User: The target is a GIY-YIG domain-containing protein from Candidatus Dojkabacteria, and the binder is a 77-residue minibinder. What is this target, and where does the binder sit on it?
Target sequence: MNFITPLRFIEVLNISSTKACVYYLHNNTVLPIIKIGVAHEGMLKDRLRKEIRTKGSSKATHFSFIETDSIRDAILIAEKEICIFNPIGNKAKQELVRVQQIEARV
Starting binder sequence: MDVGKEVVEAFRPYEERGIKLSEEDIKRIGKRLYRRLKRRYGDKFTEENKDELNDMLFDVLLLNEGKHSDKIIDFLN

Structure prediction before any mutation:
Amino acid sequence: MNFITPLRFIEVLNISSTKACVYYLHNNTVLPIIKIGVAHEGMLKDRLRKEIRTKGSSKATHFSFIETDSIRDAILIAEKEICIFNPIGNKAKQELVRVQQIEARV
Amino acid sequence: MDVGKEVVEAFRPYEERGIKLSEEDIKRIGKRLYRRLKRRYGDKFTEENKDELNDMLFDVLLLNEGKHSDKIIDFLN
Repeated sequence: MNFITPLRFIEVLNISSTKACVYYLHNNTVLPIIKIGVAHEGMLKDRLRKEIRTKGSSKATHFSFIETDSIRDAILIAEKEICIFNPIGNKAKQELVRVQQIEARV
Repeated sequence: MDVGKEVVEAFRPYEERGIKLSEEDIKRIGKRLYRRLKRRYGDKFTEENKDELNDMLFDVLLLNEGKHSDKIIDFLN
């Protein structure tokens, strides 16, 4: 399994990605993954800035992301990986509903 | 102009060294950055750019001191 090196949260402000993404919240190391989420094309920076401001996500200190060809692909990857990694930030039923609601907006 | 890149470059050295910055430290560094950007870009540094800078300084504060209330903080005046 190839892992992307997590970046410190300050680097969120320098994000320039314009693609749909899956993003991961971390605490210094790749594992354990604290939370998995998705962002529409061009929305990665805004989504991660919201994570910085969200009380439940403030335990994370680092992030990583992968770019996908579409939001649909990002959602499929995220749903699969949430099941595999069972991140503590995704265990609430509300978080699964939030990922599915992003898909419905496409 | 990429305000986010400028903020990251100004604050990354402290973050890398684990130095916790107070609200006053962030105001001081943020005002210095603001003056530098105004000097460099002149009229191309818009009020929208200033507002964006202020919002990002709030993000820096949250990363350093943890959670704050929803009140609006003006770092640049």

Advisor: GIY-YIG domains are best known from enzymes that cut DNA; the sequence here may be one domain of a longer protein. The modelled site is mostly helical. Target residues Phe9, Ile10, Leu13 and Ile52 offer a greasy surface, ringed by positive charge from Arg8, Lys45, Arg49, Arg53 and Lys55, with Glu11 as a negative exception and Asn14 as a polar neighbour. The binder meets it with its helices 1 and 3. Structures, gains, losses and ties are all computed here, not measured, and whether any of these designs really binds is unknown. The starting design is the first parent sequence.

User: Leu63, on the binder's helix 3, packs against the target's Phe9, Ile10 and Ile52. What does Leu63Trp do to affinity for the target?

Advisor: Reduces it, by prediction, so the parent sequence stays. The model no longer settles on a trustworthy docking, so Trp63's own contacts can't be read. A likely reason is size: tryptophan is much bulkier than leucine.

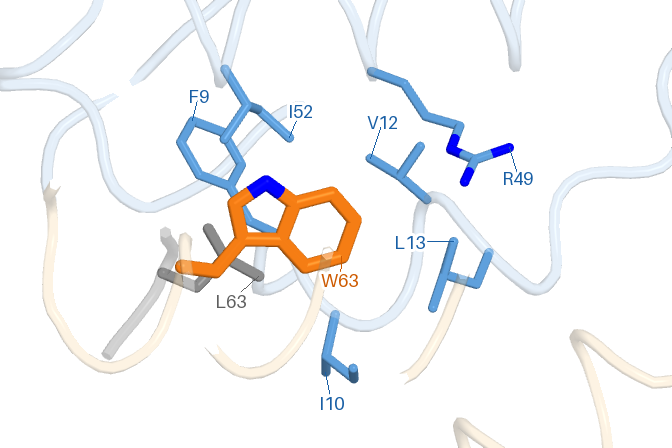
Close-up of Leu63Trp, with the old side chain gray, the new one orange and the target's residues, including Phe9, Ile10 and Ile52, blue. The close-ups each come from a single predicted structure, whose polar contacts are dashed; some don't hold up in repeat predictions, and the text doesn't count them.

User: Next, a double variant. Val60 on helix 3 lightly touches the target's Ile10 and Leu13, and Lys67, in a loop, brushes its Thr54 and Ser58. Val60Leu with Lys67Trp: good idea or bad idea for binding?

Advisor: Bad idea; predicted binding drops a long way, and neither substitution is kept. No reliable pose comes back, so the new contacts are unknown. Both changes add bulk, which may be hard to fit, but the pair can't be split into separate effects.

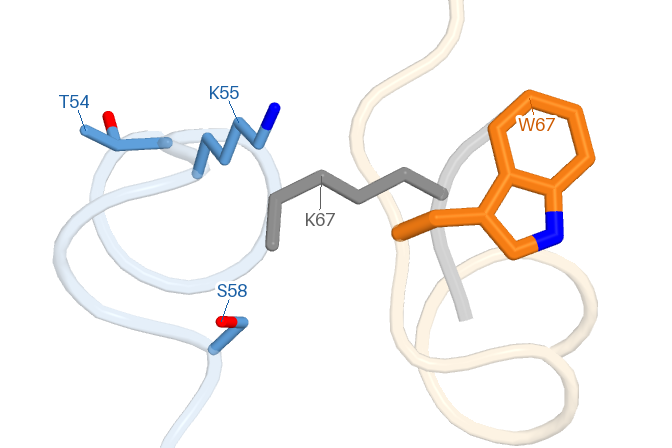
Close-up of Lys67Trp beside the target's Thr54, Lys55 and Ser58.

User: Now helix 1, where the binder's Lys5 packs on the target's Asn14 and Arg12 forms a salt bridge with its Glu11. Say whether Lys5Glu plus Arg12Lys raises binding.

Advisor: It doesn't; the model has it falling sharply, and the parent sequence is unchanged. The docking is too uncertain to show what Glu5 and Lys12 touch. Lys5Glu reverses a charge while Arg12Lys preserves one, so the first looks the more drastic change, though this variant alone can't assign blame.

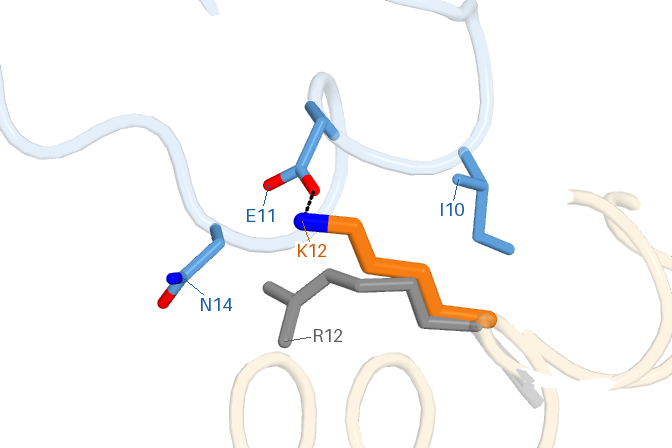
Close-up of Arg12Lys with the target's Ile10, Glu11 and Asn14.

User: His68 lies in a loop near the binder's C-terminal end and has no lasting contact with the target. Statement: His68Glu would impair recognition of the target. True?

Advisor: Not true; recognition is predicted to stay about level. With no gain to carry forward, the parent sequence keeps His68. Glu68 does reach the target's Arg53, Thr54 and Lys55, but only lightly. A negative charge should suit that basic corner; the contact is probably too slight to matter.

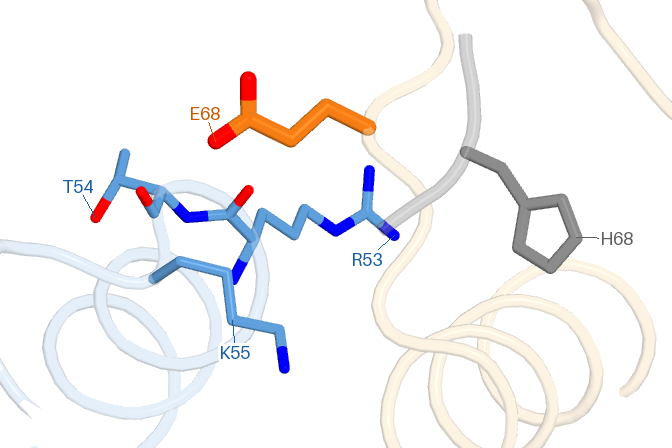
Close-up of His68Glu near the target's Arg53, Thr54 and Lys55.

User: Back on helix 1, Val7 packs on the target's Leu13, and Glu16 grazes its Arg8. What does Val7Tyr combined with Glu16Ile do to affinity for the target?

Advisor: Reduces it heavily, according to the prediction, and both substitutions are dropped. The binding arrangement is no longer well defined, so no new contacts can be named. Tyrosine is far larger than valine, and isoleucine gives up a negative charge near Arg8. Either could contribute; the variant doesn't separate them.

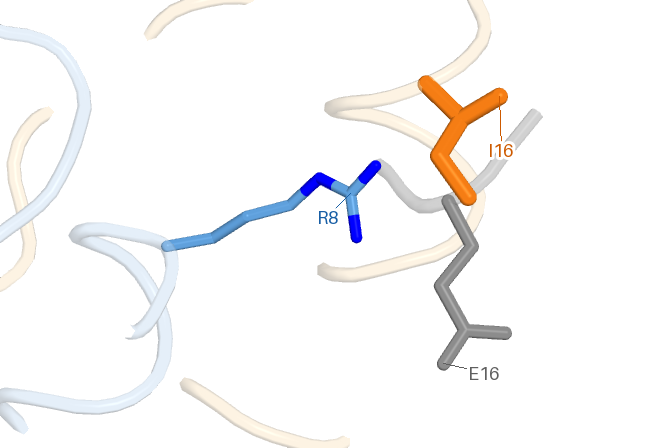
Close-up of Glu16Ile, laid onto the earlier design's pose, with the target's Arg8.

User: Arg12 still pairs with the target's Glu11 in the parent sequence. Arg12Lys by itself: good idea or bad idea for binding?

Advisor: Bad idea; binding is expected to drop, though less severely than when Lys5Glu came with it. Arg12 stays in the parent sequence. Here the pose is readable: Lys12 keeps the salt bridge to Glu11 and packs on it too. Charge alone therefore doesn't seem to be enough, and arginine's larger, flatter charged group may simply suit the spot better.

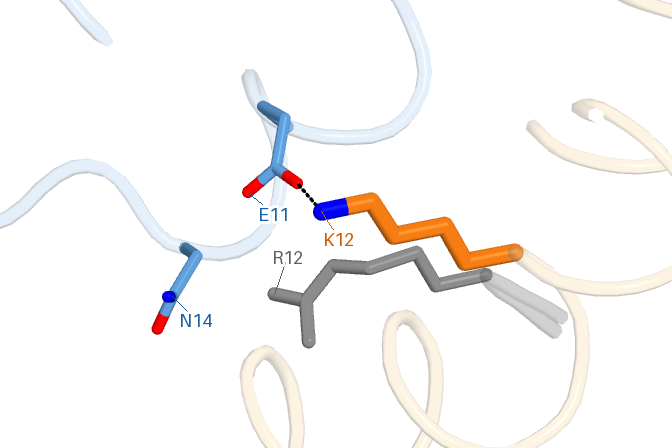
Close-up of Arg12Lys with the target's Glu11 and Asn14.

User: Another pair: Val7 packs on the target's Leu13 from helix 1, and Leu62 packs on its Arg53 from helix 3. Say whether Val7Ile plus Leu62Asp raises binding.

Advisor: It doesn't; it lowers it in the prediction, and the parent sequence stands. The model offers no dependable pose for the pair. Val7Ile is a mild, greasy-for-greasy swap, whereas Leu62Asp trades a greasy side chain for a charged one. That makes Leu62Asp the likelier culprit, but it remains a suspicion, since an acid near Arg53 might have been expected to help.

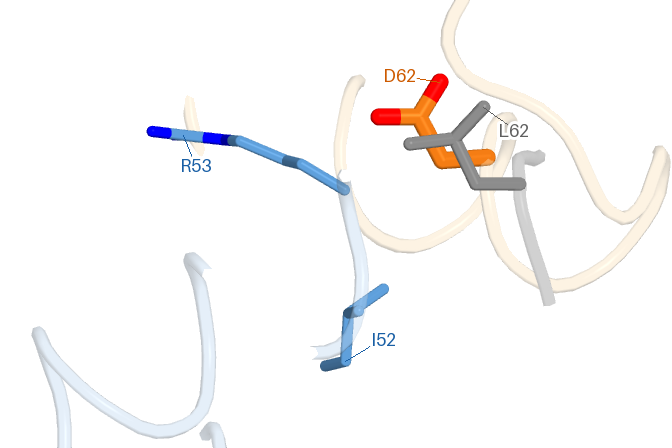
Close-up of Leu62Asp with the target's Ile52 and Arg53.

User: Met56, on helix 3, packs on the target's Leu13 and Arg49. Statement: Met56Lys would impair recognition of the target. True?

Advisor: True, recognition would be badly impaired, by the model's estimate, so Met56 is retained. Lys56 has no contacts that can be trusted. The probable reason is charge: lysine brings a positive group to a place already occupied by Arg49, and it is a poorer partner than methionine for greasy Leu13.

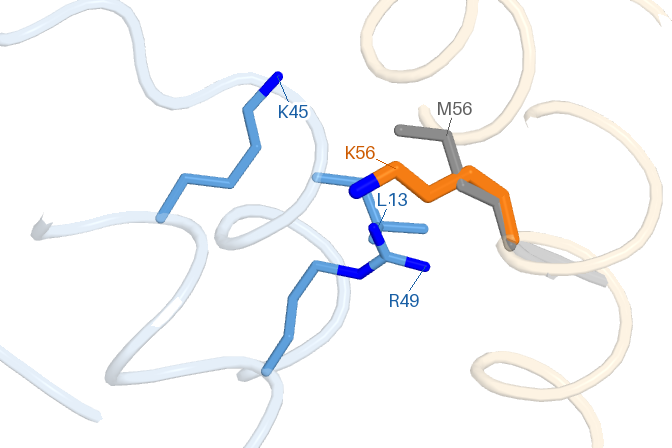
Close-up of Met56Lys, laid onto the earlier design's pose, with the target's Leu13, Lys45 and Arg49.

User: Glu15 on helix 1 forms a salt bridge with the target's Arg8 and packs on both Arg8 and Ile10. Val60 on helix 3 only skims Ile10 and Leu13. What does Glu15Tyr with Val60Ser do to affinity for the target?

Advisor: Reduces it by a large margin in the prediction; neither change is carried forward. The pose is lost to confident reading. Tyrosine has no negative charge to offer Arg8, which may explain part of the fall, but Val60Ser also removes greasy surface, and the two were not tested apart.

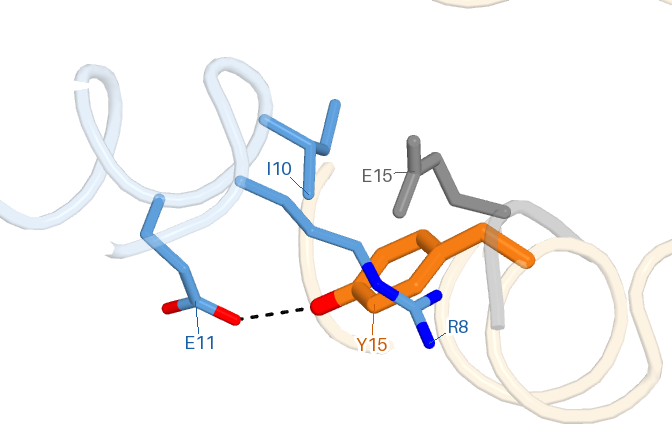
Close-up of Glu15Tyr with the target's Arg8, Ile10 and Glu11.

User: On helix 3, Asp59 packs on the target's Leu13 and forms salt bridges with Arg49 and Arg53, while Leu63 packs on Phe9, Ile10 and Ile52. Asp59Glu with Leu63Phe: good idea or bad idea for binding?

Advisor: Bad idea; predicted binding falls far below the parent sequence, which is kept. How Glu59 and Phe63 would sit is unclear from the model. Both replacements are larger than the originals while keeping their general character, so a tight fit may be at stake. Which one does the damage can't be told from the pair.

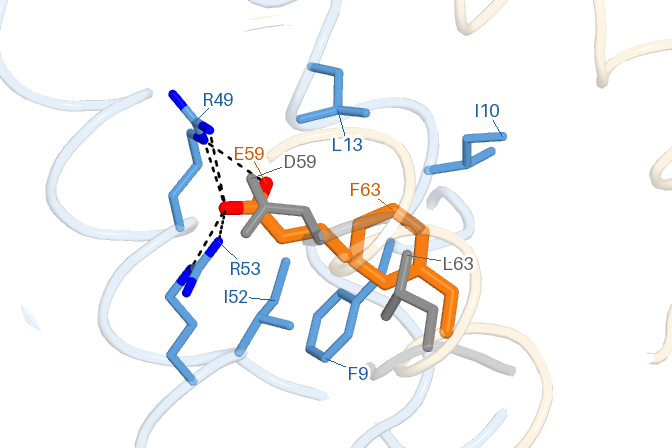
Close-up of Leu63Phe and Asp59Glu with target residues including Phe9, Ile10, Arg49 and Arg53.

User: Asp2, in the loop before helix 1, makes slight contact with the target's Asn14 and Lys45. Say whether Asp2Asn raises binding.

Advisor: It doesn't; binding is flat in the prediction, and the parent sequence keeps Asp2. Asn2 still grazes Asn14 but loses Lys45, plausibly because it has no negative charge. Elsewhere, Val8 stops packing on Asn14, Glu15 on Arg8 and Met56 on Arg49. The contacts don't explain why those losses leave the outcome level.

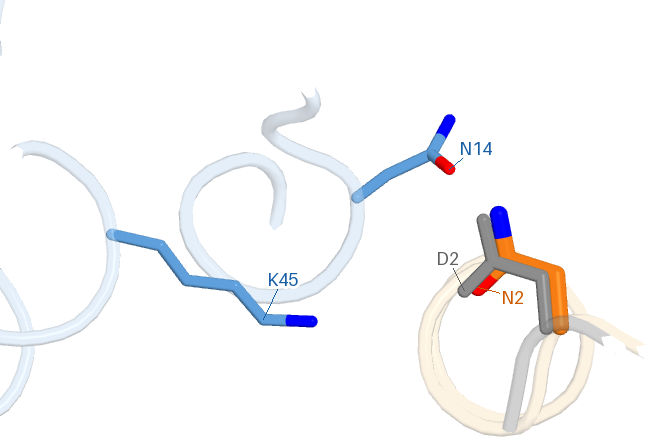
Close-up of Asp2Asn with the target's Asn14 and Lys45.

User: Take Asp59 alone, with its salt bridges to the target's Arg49 and Arg53 and its packing on Leu13. Statement: Asp59Glu would impair recognition of the target. True?

Advisor: True, recognition would be strongly impaired, by prediction, and Asp59 remains. No trustworthy contacts can be given for Glu59. The charge is the same, so the extra length of glutamate is the likely problem. This single substitution is also enough to account for a large loss like the one seen when Leu63Phe came with it.

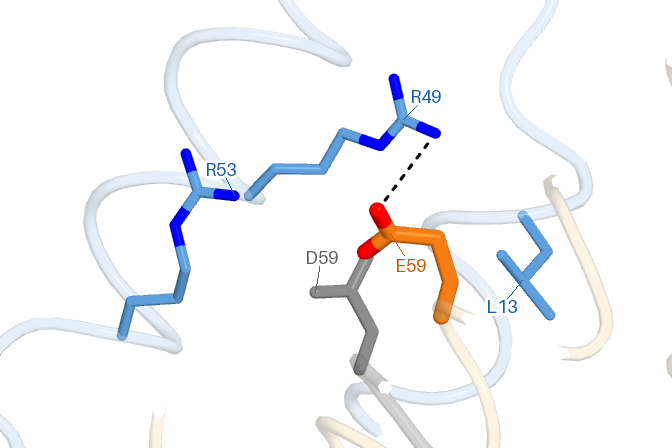
Close-up of Asp59Glu with the target's Leu13, Arg49 and Arg53.

User: What does Arg12Asp together with Asp59Glu do to affinity for the target? Arg12 pairs with the target's Glu11, and Asp59 with its Arg49 and Arg53.

Advisor: Reduces it greatly, the model predicts, leaving the parent sequence as it was. The docked position is again unresolved. Arg12Asp would set an acid against Glu11, where like charges repel, but Asp59Glu already costs a great deal alone, so any added harm from Asp12 can't be measured out.

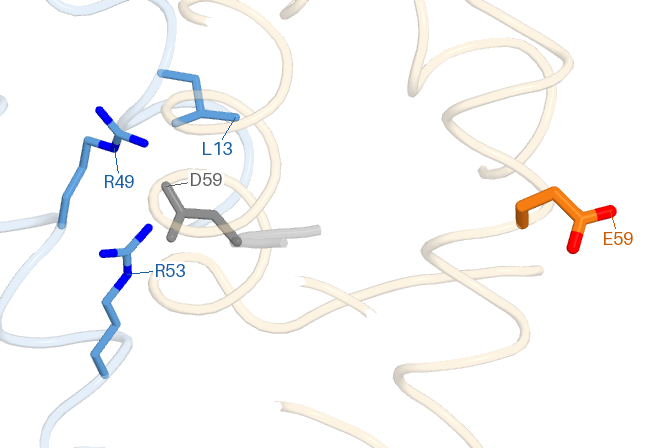
Close-up of Asp59Glu, laid onto the earlier design's pose, with the target's Leu13, Arg49 and Arg53.

User: Glu65 lies in the loop after helix 3 and makes no steady contact with the target. Glu65Gly: good idea or bad idea for binding?

Advisor: Good idea; affinity is predicted to rise, and Gly65 joins the parent sequence. Gly65 doesn't touch the target either, and Glu15 even loses its packing on Arg8. The contacts therefore don't explain the gain. Glycine makes a loop more flexible, but whether that matters here is open.

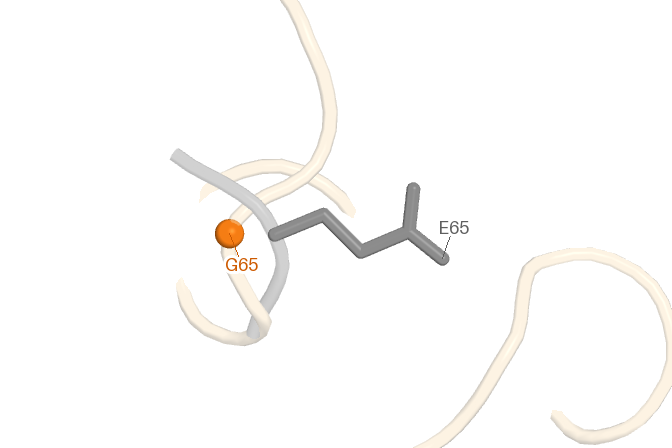
Close-up of Glu65Gly, with no target residue near enough to be drawn.

User: With Gly65 in place, Leu63 still packs on the target's Phe9, Ile10 and Ile52. Say whether Leu63Ile raises binding.

Advisor: It does, in the prediction, and Ile63 is carried forward. It packs on the same three target residues, and the binder's Phe11 now packs on Ile10 as well. Isoleucine is as greasy as leucine and the same size but differently branched, so a better match of shape is a reasonable guess.

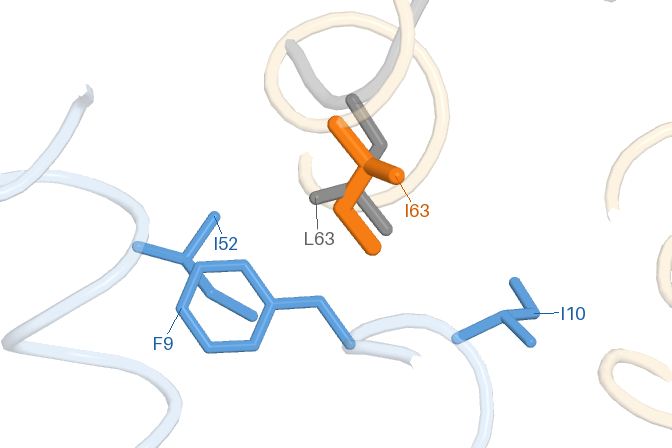
Close-up of Leu63Ile with the target's Phe9, Ile10 and Ile52.

User: In this parent sequence, Glu15 packs only on the target's Ile10, without the Arg8 salt bridge seen at the start. Statement: Glu15Asp would impair recognition of the target. True?

Advisor: Not true; recognition would improve, by the model's reckoning, and Asp15 enters the parent sequence. Asp15 packs on Arg8 and Ile10 and forms a salt bridge with Arg8, while its backbone hydrogen-bonds to Arg8. Val7 gives up its packing on Leu13. The regained charge pairing probably outweighs that, with the shorter acid seeming to suit this spot.

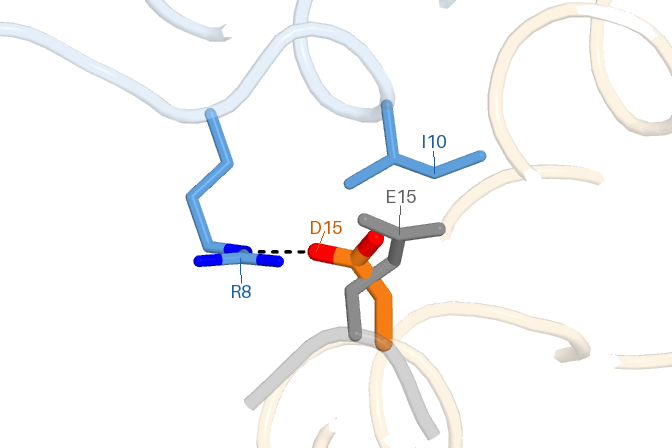
Close-up of Glu15Asp with the target's Arg8 and Ile10.

User: Asp59 again, still packed on the target's Leu13 and paired with Arg49 and Arg53. What does Asp59Met do to affinity for the target?

Advisor: Reduces it severely, by prediction, so Asp59 stays. Where Met59 would rest is not clear from the model. Methionine could still suit Leu13, but it has no charge for the two arginines, and that is the likely cost.

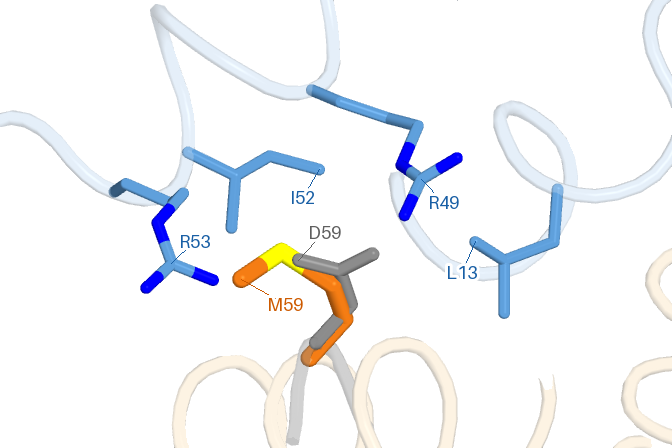
Close-up of Asp59Met with the target's Leu13, Arg49, Ile52 and Arg53.

User: Val7 now just grazes the target's Leu13, and Phe58, on helix 3, lightly touches its Arg53. Val7Ile with Phe58Tyr: good idea or bad idea for binding?

Advisor: Good idea; affinity is expected to rise, and both substitutions are carried forward. Ile7 still only grazes Leu13, while Tyr58 now packs properly on Arg53. An aromatic ring with a polar hydroxyl is a plausible neighbour for arginine, but the two changes came together, so the credit can't be assigned.

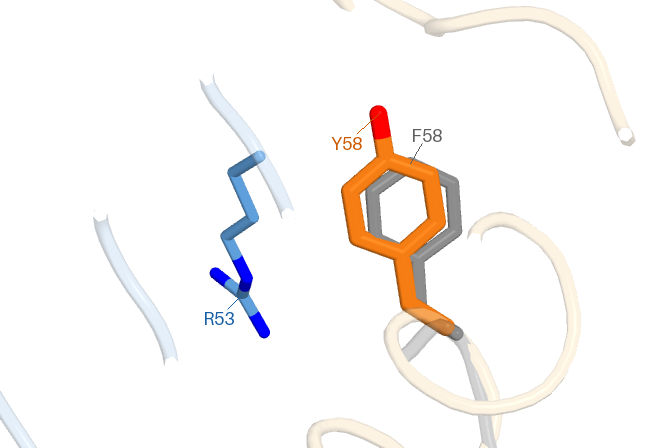
Close-up of Phe58Tyr with the target's Arg53.

User: Asp15 now holds the target's Arg8 by salt bridge and backbone hydrogen bond, and packs on Arg8 and Ile10. Say whether Asp15Phe raises binding.

Advisor: It doesn't; it lowers it, the model says, and Asp15 is kept. Phe15 packs on Ile10 but has no contact with Arg8. Losing the negative charge is the simplest explanation.

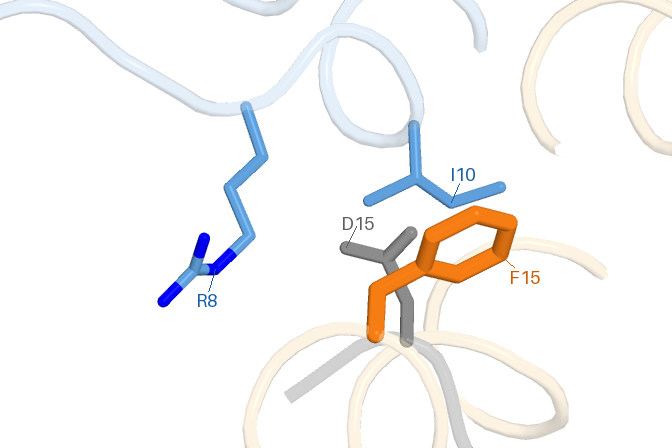
Close-up of Asp15Phe with the target's Arg8 and Ile10.

User: Which sequence is the overall best, and how does it compare with the start?

Advisor: The best is the last parent sequence, carrying Val7Ile, Glu15Asp, Phe58Tyr, Leu63Ile and Glu65Gly. It is predicted to bind far better than the starting design, through a confidently modelled interface. His68, never changed, now hydrogen-bonds to the backbone of the target's Arg53 and packs on Arg53 and Lys55.
Final binder sequence: MDVGKEIVEAFRPYDERGIKLSEEDIKRIGKRLYRRLKRRYGDKFTEENKDELNDMLYDVLLINGGKHSDKIIDFLN

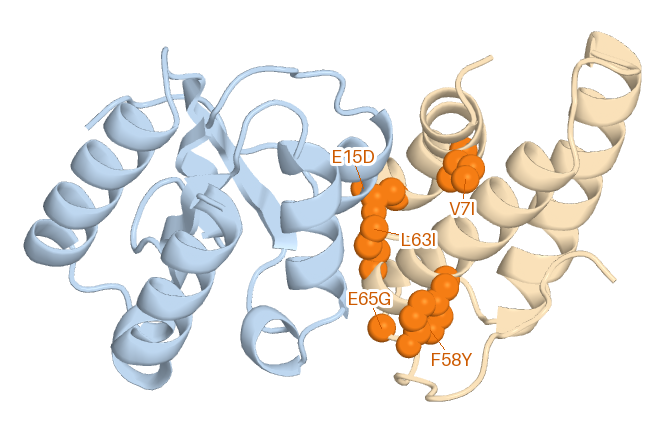
The whole final complex, with the target pale blue, the binder pale orange and the side chains that differ from the start shown as orange spheres.

User: So what does this target want from a binder?

Advisor: The predictions favor acids of the right length facing the target's arginines. Position 59 wants aspartate: glutamate and methionine each cost a great deal alone. Position 15 also favors aspartate, which pairs with Arg8; phenylalanine loses that, and tyrosine fared badly alongside another change. Opposite Glu11, position 12 favors arginine, since even lysine, with its salt bridge intact, does worse.

The greasy surface wants side chains that fit. At position 63, isoleucine is favored over leucine and tryptophan is disfavored; phenylalanine was seen only beside the costly Asp59Glu. Position 56 favors methionine and should avoid lysine's positive charge near Arg49. Leucine at 62 looks worth keeping, though aspartate there was tried only with Val7Ile. That same Val7Ile later sits in an improved pair, so isoleucine at 7 appears tolerable, while tyrosine there remains doubtful.

Tyrosine at 58 is promising beside Arg53, but shares its credit with Ile7. Loop positions 2 and 68 tolerated the single changes tried. Glycine at 65 is favored for reasons the contacts don't reveal, a reminder that a residue can matter without touching the target.